The binding site on this DUF4878 domain-containing protein from Nocardia terpenica mixes exposed hydrophobic side chains with acidic and basic ones. A minibinder must therefore cover a nonpolar helical surface while accommodating charges of both signs nearby. All structures were computed, and every effect on binding is a prediction drawn from the modelled interface, not a measurement.

Target sequence: MIGCSESSEASPTQASQSPAAQVSTSKAISDPKSEEALKRRANDFNTLTVAKNWDGAWAFYSQRCQAKVESADSLKSLAEIAMKGRNQQLDPNGVTVRVTGSSAQVVTVDNDPSAPADAMKPRTWTFIDGQWMFDNC

Starting binder sequence: MEEERVYDFNKRDPEEFIRSLFSYRIDNKSYLRKINEGLKVIGVLVKKIRRGSRSYYDFYLLYSDGTVDRIPIRSPKLAEEIYNNLIQ

Backbone model:
């Protein structure tokens, strides 16, 4: 496993697992502020919300948004209102990002036929302390 | 112990809560902007906080884009009146 040791050895912060095709992928993995890193973070977040894992999703919230929403239980209550009558179908290949400095707007395609038009409005993410955080509150 | 309640607009008249805000002249510029942009209020989050013999109420509007607005109500008596109307 080549490029893995260098990228993954930001002082043993992660064990690299990258398979053979290592062109620009290694650089994207090592750059946590890249569009690719944001898309990966957004897909991880989307997977948690589709699974209704609000404790996991809560960890993606910026400290600013956590202070505003105040708890994962409040997030669960709000999310249950928002998702009433819906079968969320977030497309992992349908994530579009617009990055401006440390701020980003993220849109994810929702294939739920009952999704309202507002489901496709951009959600705000902010790069904070080395990681893209969900900042849409 | 803090008490937290979420008001589901699908089960209550969301326009009644908004009319209460306007009837007490509680303006919110963010609400007006978001409604003009075509967003909808899809819920109310109410937090009731007990400190000694007094209760305090925080109201939040949940929008269809997942954003939230805090609605500051300076009078504790008015906030309690609005809260009691919501849970009725």
């Amino acid at each position: 496993m080549i490029g893995c040791s260098e990228s993954s050895e930001a002082s043993p912060t992660q064990a690299s697992q990258s398979p053979a095709a290592q062109v620009s992928t290694s650089k994207a993995i090592s750059d946590p502020k890249s569009e690719e890193a944001l898309k990966r973070r957004a897909n991880d977040f989307n997977t948690l919300t589709v699974a209704k894992n609000w404790d996991g999703a809560w960890a993606f919230y910026s400290q600013r948004c956590q202070a505003k929403v105040e708890s994962a239980d409040s997030l669960k209550s709000l999310a249950e209102i928002a998702m009433k009558g819906r079968n969320q179908q977030l497309d992992p290949n349908g994530v579009t990002v617009r990055v401006t400095g440390s701020s980003a707007q993220v849109v994810t395609v929702d294939n739920d036929p009952s999704a309202p038009a507002d489901a496709m409005k951009p959600r705000t993410w902010t790069f904070i302390d080395g990681q893209w955080m969900f900042d849409n509150c | 112990m803090e008490e937290e309640r979420v008001y589901d607009f699908n089960k209550r008249d969301p326009e009644e809560f908004i009319r209460s805000l306007f009837s007490y002249r509680i303006d919110n510029k963010s609400y007006l902007r978001k409604i003009n942009e075509g967003l909808k209020v899809i819920g109310v989050l109410v937090k009731k906080i007990r400190r000694g013999s007094r209760s305090y109420y925080d109201f939040y509007l949940l929008y269809s884009d997942g954003t939230v607005d805090r609605i500051p109500i300076r009078s504790p008596k008015l906030a309690e009146e609005i809260y009691n109307n919501l849970i009725q």

The 88-residue binder laid its strands against the target's Leu78, Ile81 and Ala82, flanked by Lys68, Glu70 and Lys84, while a binder loop reached toward Asp118 and Arg123. Each mutant was made from, and compared with, the best design up to that point, called the parent sequence.

The first mutant had valine in place of Ser64 and tyrosine in place of Asp65. In this loop, Ser64 had hydrogen-bonded to the target's Asp118, and Asp65 had made backbone hydrogen bonds with its Arg123 and Asn136. With both replacements in place, predicted binding fell sharply. No reliable bound structure emerged, and the bulkier pair may have distorted the loop.

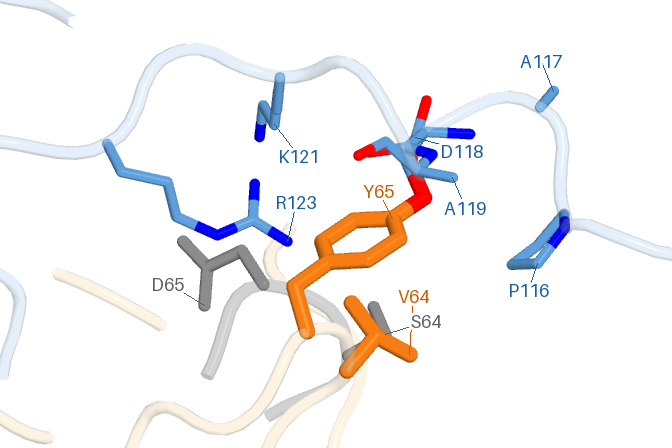
Tyrosine in place of Asp65 and valine in place of Ser64 near the target's Asp118 and Arg123, with old side chains gray, new ones orange and target residues blue. In every panel, a dashed line is a polar contact in that particular model; the text counts only contacts that most of the models share.

The second mutant carried glutamine in place of Lys47 and isoleucine in place of Leu62. The lysine had formed a salt bridge with the target's Glu70 and a hydrogen bond to its Val69 backbone, while the leucine lay against Leu78 and Ile81. These replacements, when placed in the parent sequence, shifted predicted binding very unfavorably. The binder's position became uncertain, perhaps through the lost charge, the altered branching or both.

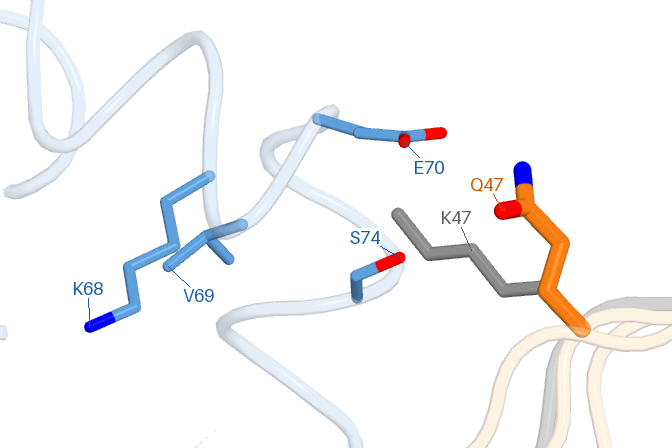
Glutamine in place of Lys47, overlaid on the parent's pose beside the target's Val69 and Glu70.

Next came glutamate in place of Gly43, a second-strand residue that had only grazed the target's Ile81. Once this replacement was made, the modelled interaction was severely undermined. No convincing complex formed, suggesting that there was little room for a side chain here, or little tolerance for charge beside the hydrophobic patch.

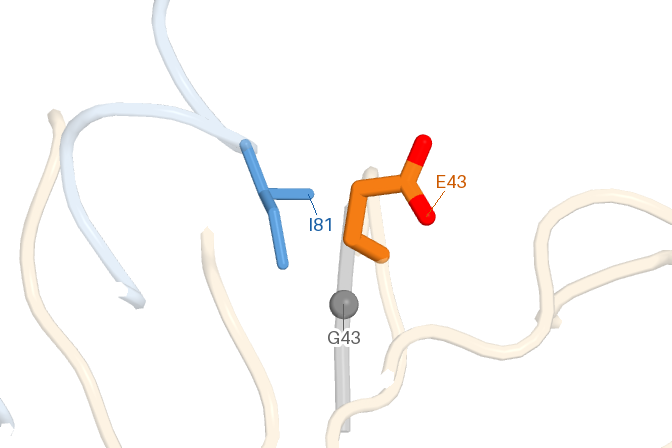
Glutamate in place of Gly43 near the target's Ile81.

Another mutant combined glutamate in place of Asp65 with serine in place of Thr67. Asp65 had made the loop's backbone hydrogen bonds, and Thr67 had rested on the target's Cys137. In their presence, predicted binding appeared greatly diminished. Although both changes were conservative, the binder had no dependable placement, and the cause could not be assigned to either.

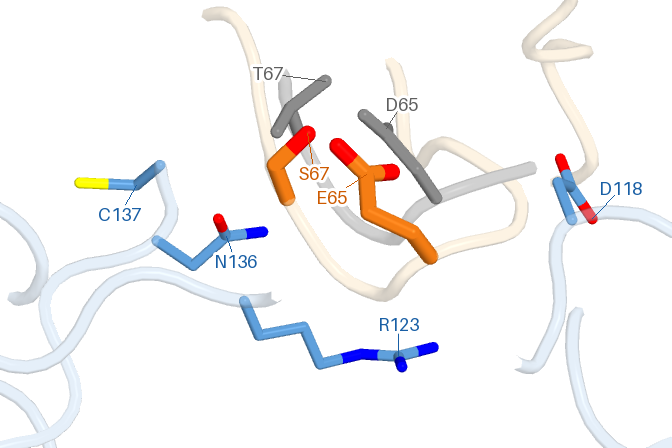
Glutamate in place of Asp65 and serine in place of Thr67 near the target's Arg123, Asn136 and Cys137.

The second strand then received phenylalanine in place of Leu45 and arginine in place of Lys47. These residues had contacted, respectively, the target's Ser74 and Leu78 and its Val69 and Glu70. With the pair in place, computed binding dropped steeply. No trustworthy complex was obtained, possibly because two larger side chains crowded the target helix.

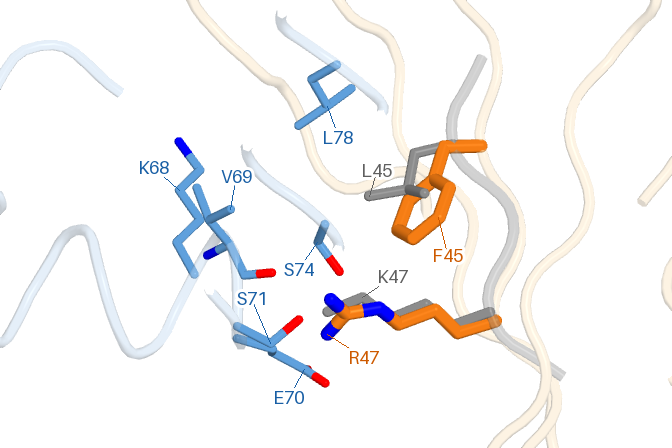
Arginine in place of Lys47 and phenylalanine in place of Leu45, overlaid on the parent's pose near the target's Glu70, Ser74 and Leu78.

The sixth mutant had valine in place of Leu62 and glutamate in place of Val68. Leu62 had covered the target's Leu78 and Ile81, while Val68 lay against its Lys68 and made backbone hydrogen bonds with Lys68 and Cys137. Placed in the parent sequence, the pair shifted predicted binding strongly for the worse. The binding mode was unresolved, and either replacement could have removed useful nonpolar contact.

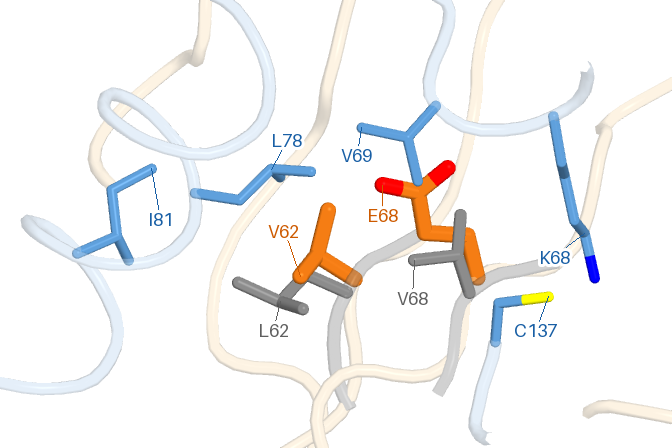
Glutamate in place of Val68 and valine in place of Leu62, overlaid on the parent's pose near the target's Lys68, Leu78, Ile81 and Cys137.

The third strand was given isoleucine in place of Tyr60, which had only brushed the target's Lys68 and Glu70. Once this replacement was made, the predicted interaction was greatly strengthened, and the mutant became the parent sequence. Ile60 packed against the target's Leu78, and the binder's Arg70 gained contact with Glu70 and a hydrogen bond to the Ala67 backbone. The compact aliphatic side chain probably fitted the hydrophobic surface better than the ring had.

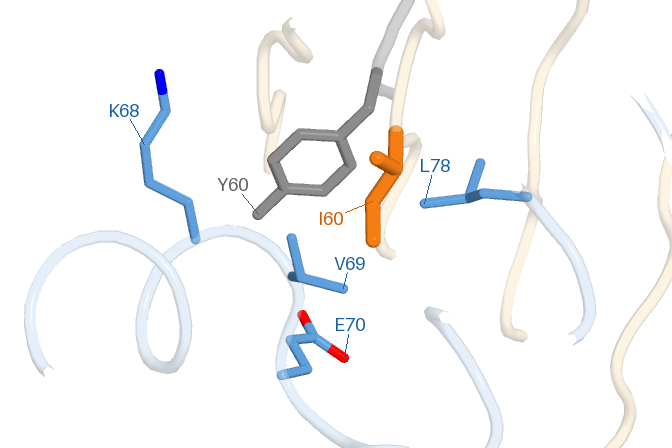
Isoleucine in place of Tyr60 among the target's Lys68, Val69, Glu70 and Leu78.

The following mutant had tyrosine in place of Gly43, which sat just within reach of the target's Ile81, and glutamine in place of Asp65, which made a backbone hydrogen bond with Asn136. In the presence of both, modelled binding appeared much reduced. The complex could not be placed reliably. This agreed with a shortage of space at position 43, although the loop change may also have contributed.

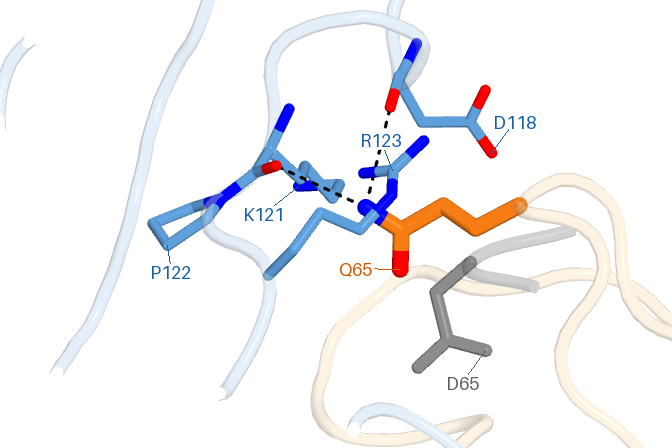
Glutamine in place of Asp65 near the target's Asp118, Lys121 and Arg123.

A single replacement put valine in place of Ile42, a second-strand residue resting on the target's Ala82. With valine in place, predicted binding fell. Val42 made only glancing contact with Ile81 and Ala82, so the missing methyl group was probably needed to reach the helix.

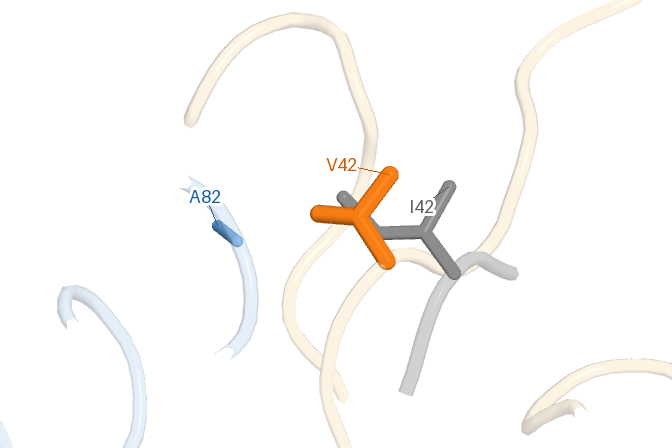
Valine in place of Ile42 beside the target's Ala82.

The tenth mutant carried isoleucine in place of Glu4 and serine in place of Asp58. Glu4 had hydrogen-bonded to the target's Ser77, and Asp58 had sat close to the like-charged Glu70. These replacements, when placed in the parent sequence, shifted predicted binding favorably, and both were carried forward. Ile4 lay against the target's Asp73, and Ser58 hydrogen-bonded to Glu70. Elsewhere, Ile60 gained contact with the target's Val69, and Asp65 traded its bond to Asn136 for a salt bridge with Lys121. Relief of charge repulsion was a plausible reason, but neither replacement was tested alone.

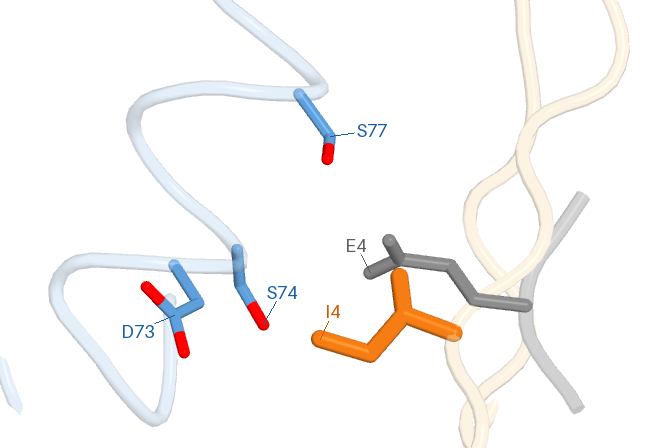
Isoleucine in place of Glu4 near the target's Asp73, Ser74 and Ser77.

Phenylalanine in place of Leu45 was next paired with threonine in place of Ile60. The leucine had touched the target's Ser74 and Leu78, and the isoleucine its Val69 and Glu70. Once both were made, the computed interaction was badly undermined. Phe45 contacted Val69, Glu70 and Leu78, but Thr60 scarcely reached Lys68, and Ser58 lost its hydrogen bond. An oversized ring, a smaller polar residue at position 60, or both may have loosened the fit.

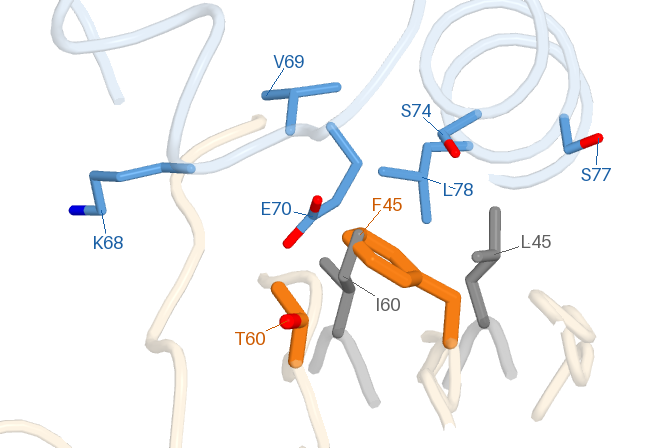
Phenylalanine in place of Leu45 and threonine in place of Ile60 near the target's Val69, Glu70 and Leu78.

Another mutant had glutamate in place of Asn10, a loop residue with no consistent target contact. In its presence, predicted binding appeared essentially unaffected, and the parent sequence was kept. Glu10 only skimmed the target's Lys84, probably too loosely to matter.

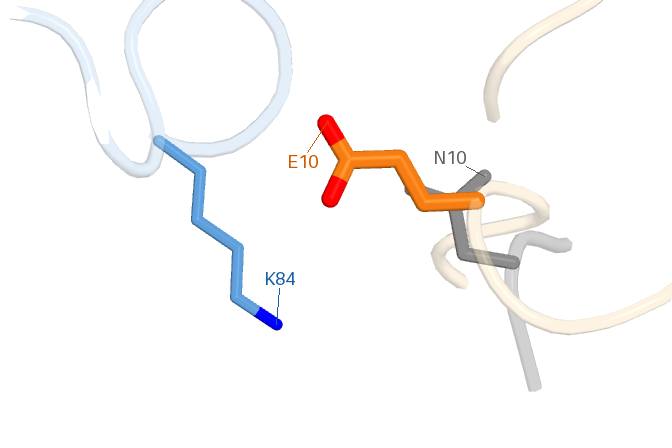
Glutamate in place of Asn10 near the target's Lys84.

Alanine was then tried in place of Ser64, which by now made only marginal contact with the target's Asp118. With alanine in place, predicted binding stayed about level, and the replacement was not retained. Ala64 settled against Asp118, while Asp65 lost its salt bridge to the target's Lys121. The serine hydroxyl seemed dispensable in this parent sequence.

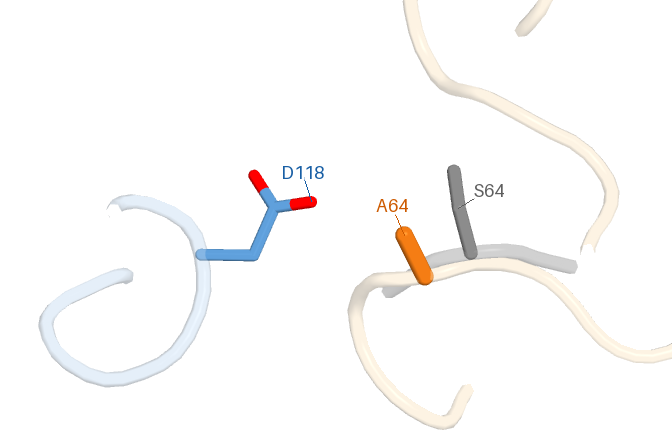
Alanine in place of Ser64 beside the target's Asp118.

The next mutant had leucine in place of Asp8 and phenylalanine in place of Thr67. Asp8 had touched the target's Ile81 and formed a salt bridge with Lys84, and Thr67 had contacted Cys137. When placed in the parent sequence, the pair shifted modelled binding unfavorably. Leu8 lay against Ile81 and Lys84, and Phe67 against Asn136 and Cys137. The added nonpolar contact apparently did not repay the loss of the salt bridges to the target's Lys84 and Lys121.

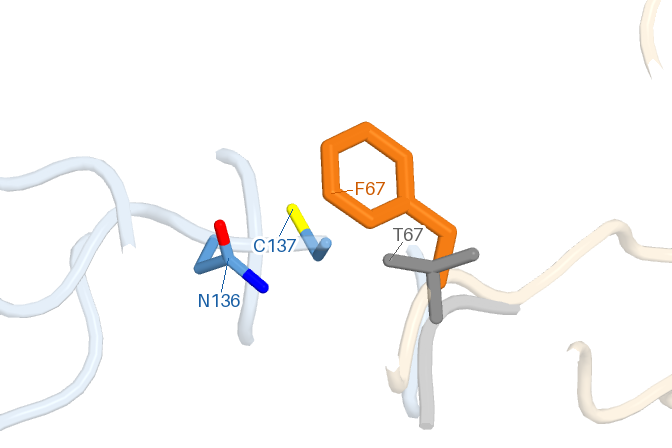
Phenylalanine in place of Thr67 beside the target's Asn136 and Cys137.

A reversion put tyrosine in place of Ile60, which had been packed against the target's Val69 and Glu70. Once it was made, the predicted interaction was weakened. Tyr60 hydrogen-bonded to Glu70 but gave up that packing, again suggesting that aliphatic fit mattered more here than a polar bond.

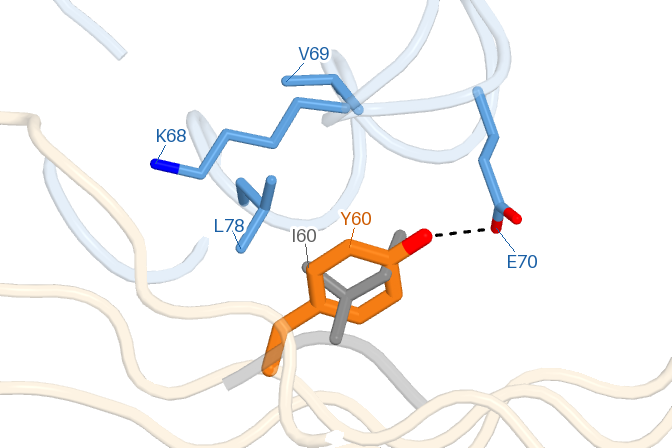
Tyrosine in place of Ile60 near the target's Val69, Glu70 and Leu78.

The sixteenth mutant carried arginine in place of Leu62, which had spanned the target's Leu78, Ile81 and Ala82. In the presence of arginine, computed binding appeared greatly diminished. Of those contacts, Arg62 kept only Leu78. A long, charged side chain probably could not cover the nonpolar patch as leucine had.

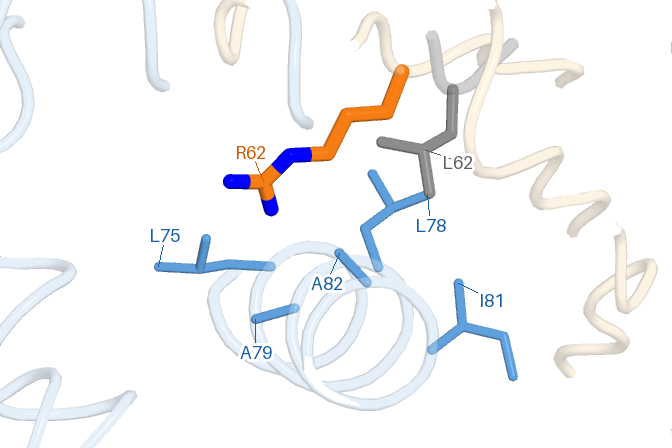
Arginine in place of Leu62 facing the target's Leu78, Ile81 and Ala82.

Glutamate in place of Asn10 was then combined with tryptophan in place of Tyr57, on the third strand. Neither original residue had made lasting contact with the target. With both in place, predicted binding rose, and this mutant became the parent sequence. Glu10 now formed a salt bridge with the target's Lys84, while Trp57 had no consistent target contact. Since Glu10 alone had been neutral, the gain seemed to require tryptophan, though the contacts did not explain why.

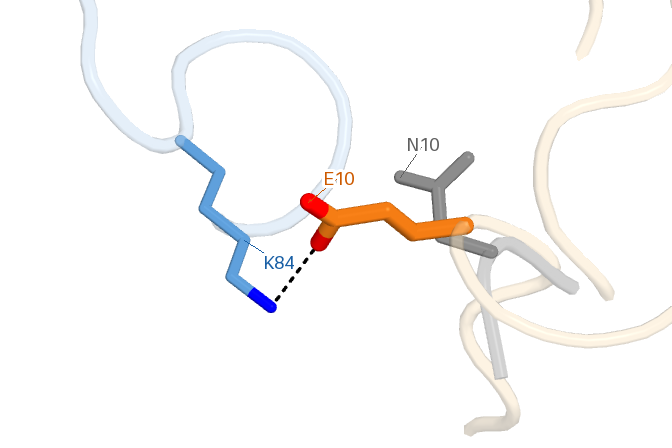
Glutamate in place of Asn10, from the double mutant, near the target's Lys84.

The first strand then received glutamate in place of Tyr7, which had lightly touched the target's Ile81. This replacement, when placed in the parent sequence, shifted predicted binding unfavorably. Glu7 hardly reached the target's Lys84. The binder's Arg5 gained a salt bridge with Glu80, but Val6 and Ile42 lost contact with Ile81, and Glu10 lost its salt bridge. The tyrosine may have helped to position its neighbors.

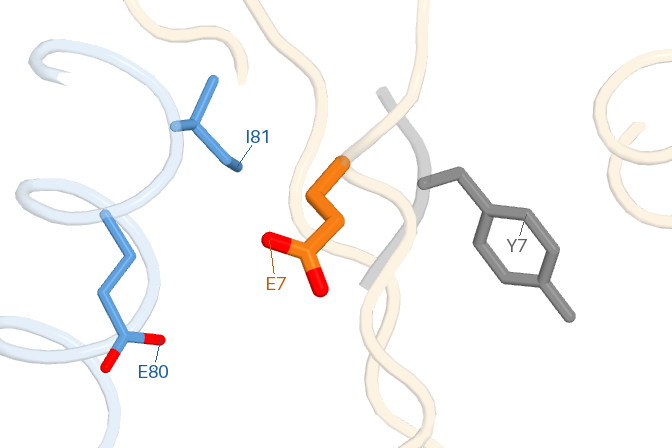
Glutamate in place of Tyr7 near the target's Glu80 and Ile81.

The best design overall was the seventeenth mutant, which carried Ile4, Glu10, Trp57, Ser58 and Ile60. Its interface was modelled with confidence, and its predicted binding was far better than that of the starting binder.

Final binder sequence: MEEIRVYDFEKRDPEEFIRSLFSYRIDNKSYLRKINEGLKVIGVLVKKIRRGSRSYWSFILLYSDGTVDRIPIRSPKLAEEIYNNLIQ

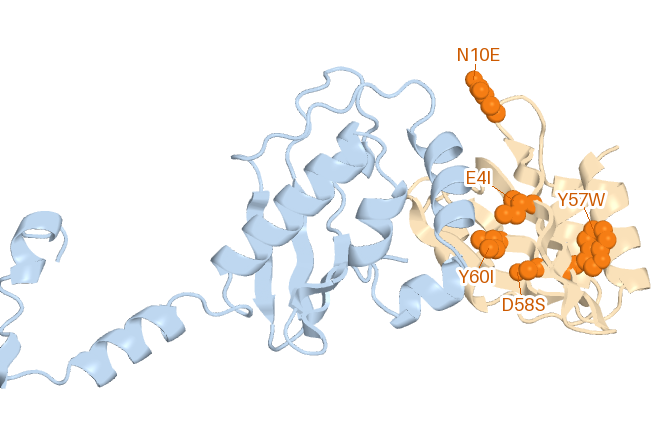
The whole final complex, with the target pale blue, the binder pale orange and the side chains that differ from the start as orange spheres.

The predictions favored aliphatic side chains over the target's hydrophobic surface: Leu62 across Leu78, Ile81 and Ala82, Ile60 against Val69 and Glu70, and Ile42 against Ile81, supported by Val6 and Leu45. They also favored keeping Gly43 and Tyr7 beside this patch.

Around it, the favored design complemented the target's charges. The binder's Lys47, Arg70 and neutral Ser58 met Glu70, its Asp8 and Glu10 met Lys84, and its Asp65 met Lys121. Val68 held the edge through backbone hydrogen bonds with the target's Lys68 and Cys137. Serine or alanine served at position 64, and Trp57 helped alongside Glu10 for reasons that remained unclear.

The clearest choices to avoid, as predicted from single replacements, were arginine at binder position 62, glutamate at 43 or 7, tyrosine at 60 and the shorter valine at 42. Phenylalanine at 45 and replacements of Lys47 or Asp65 also fared poorly, but were tested only in pairs, so their individual costs remained uncertain.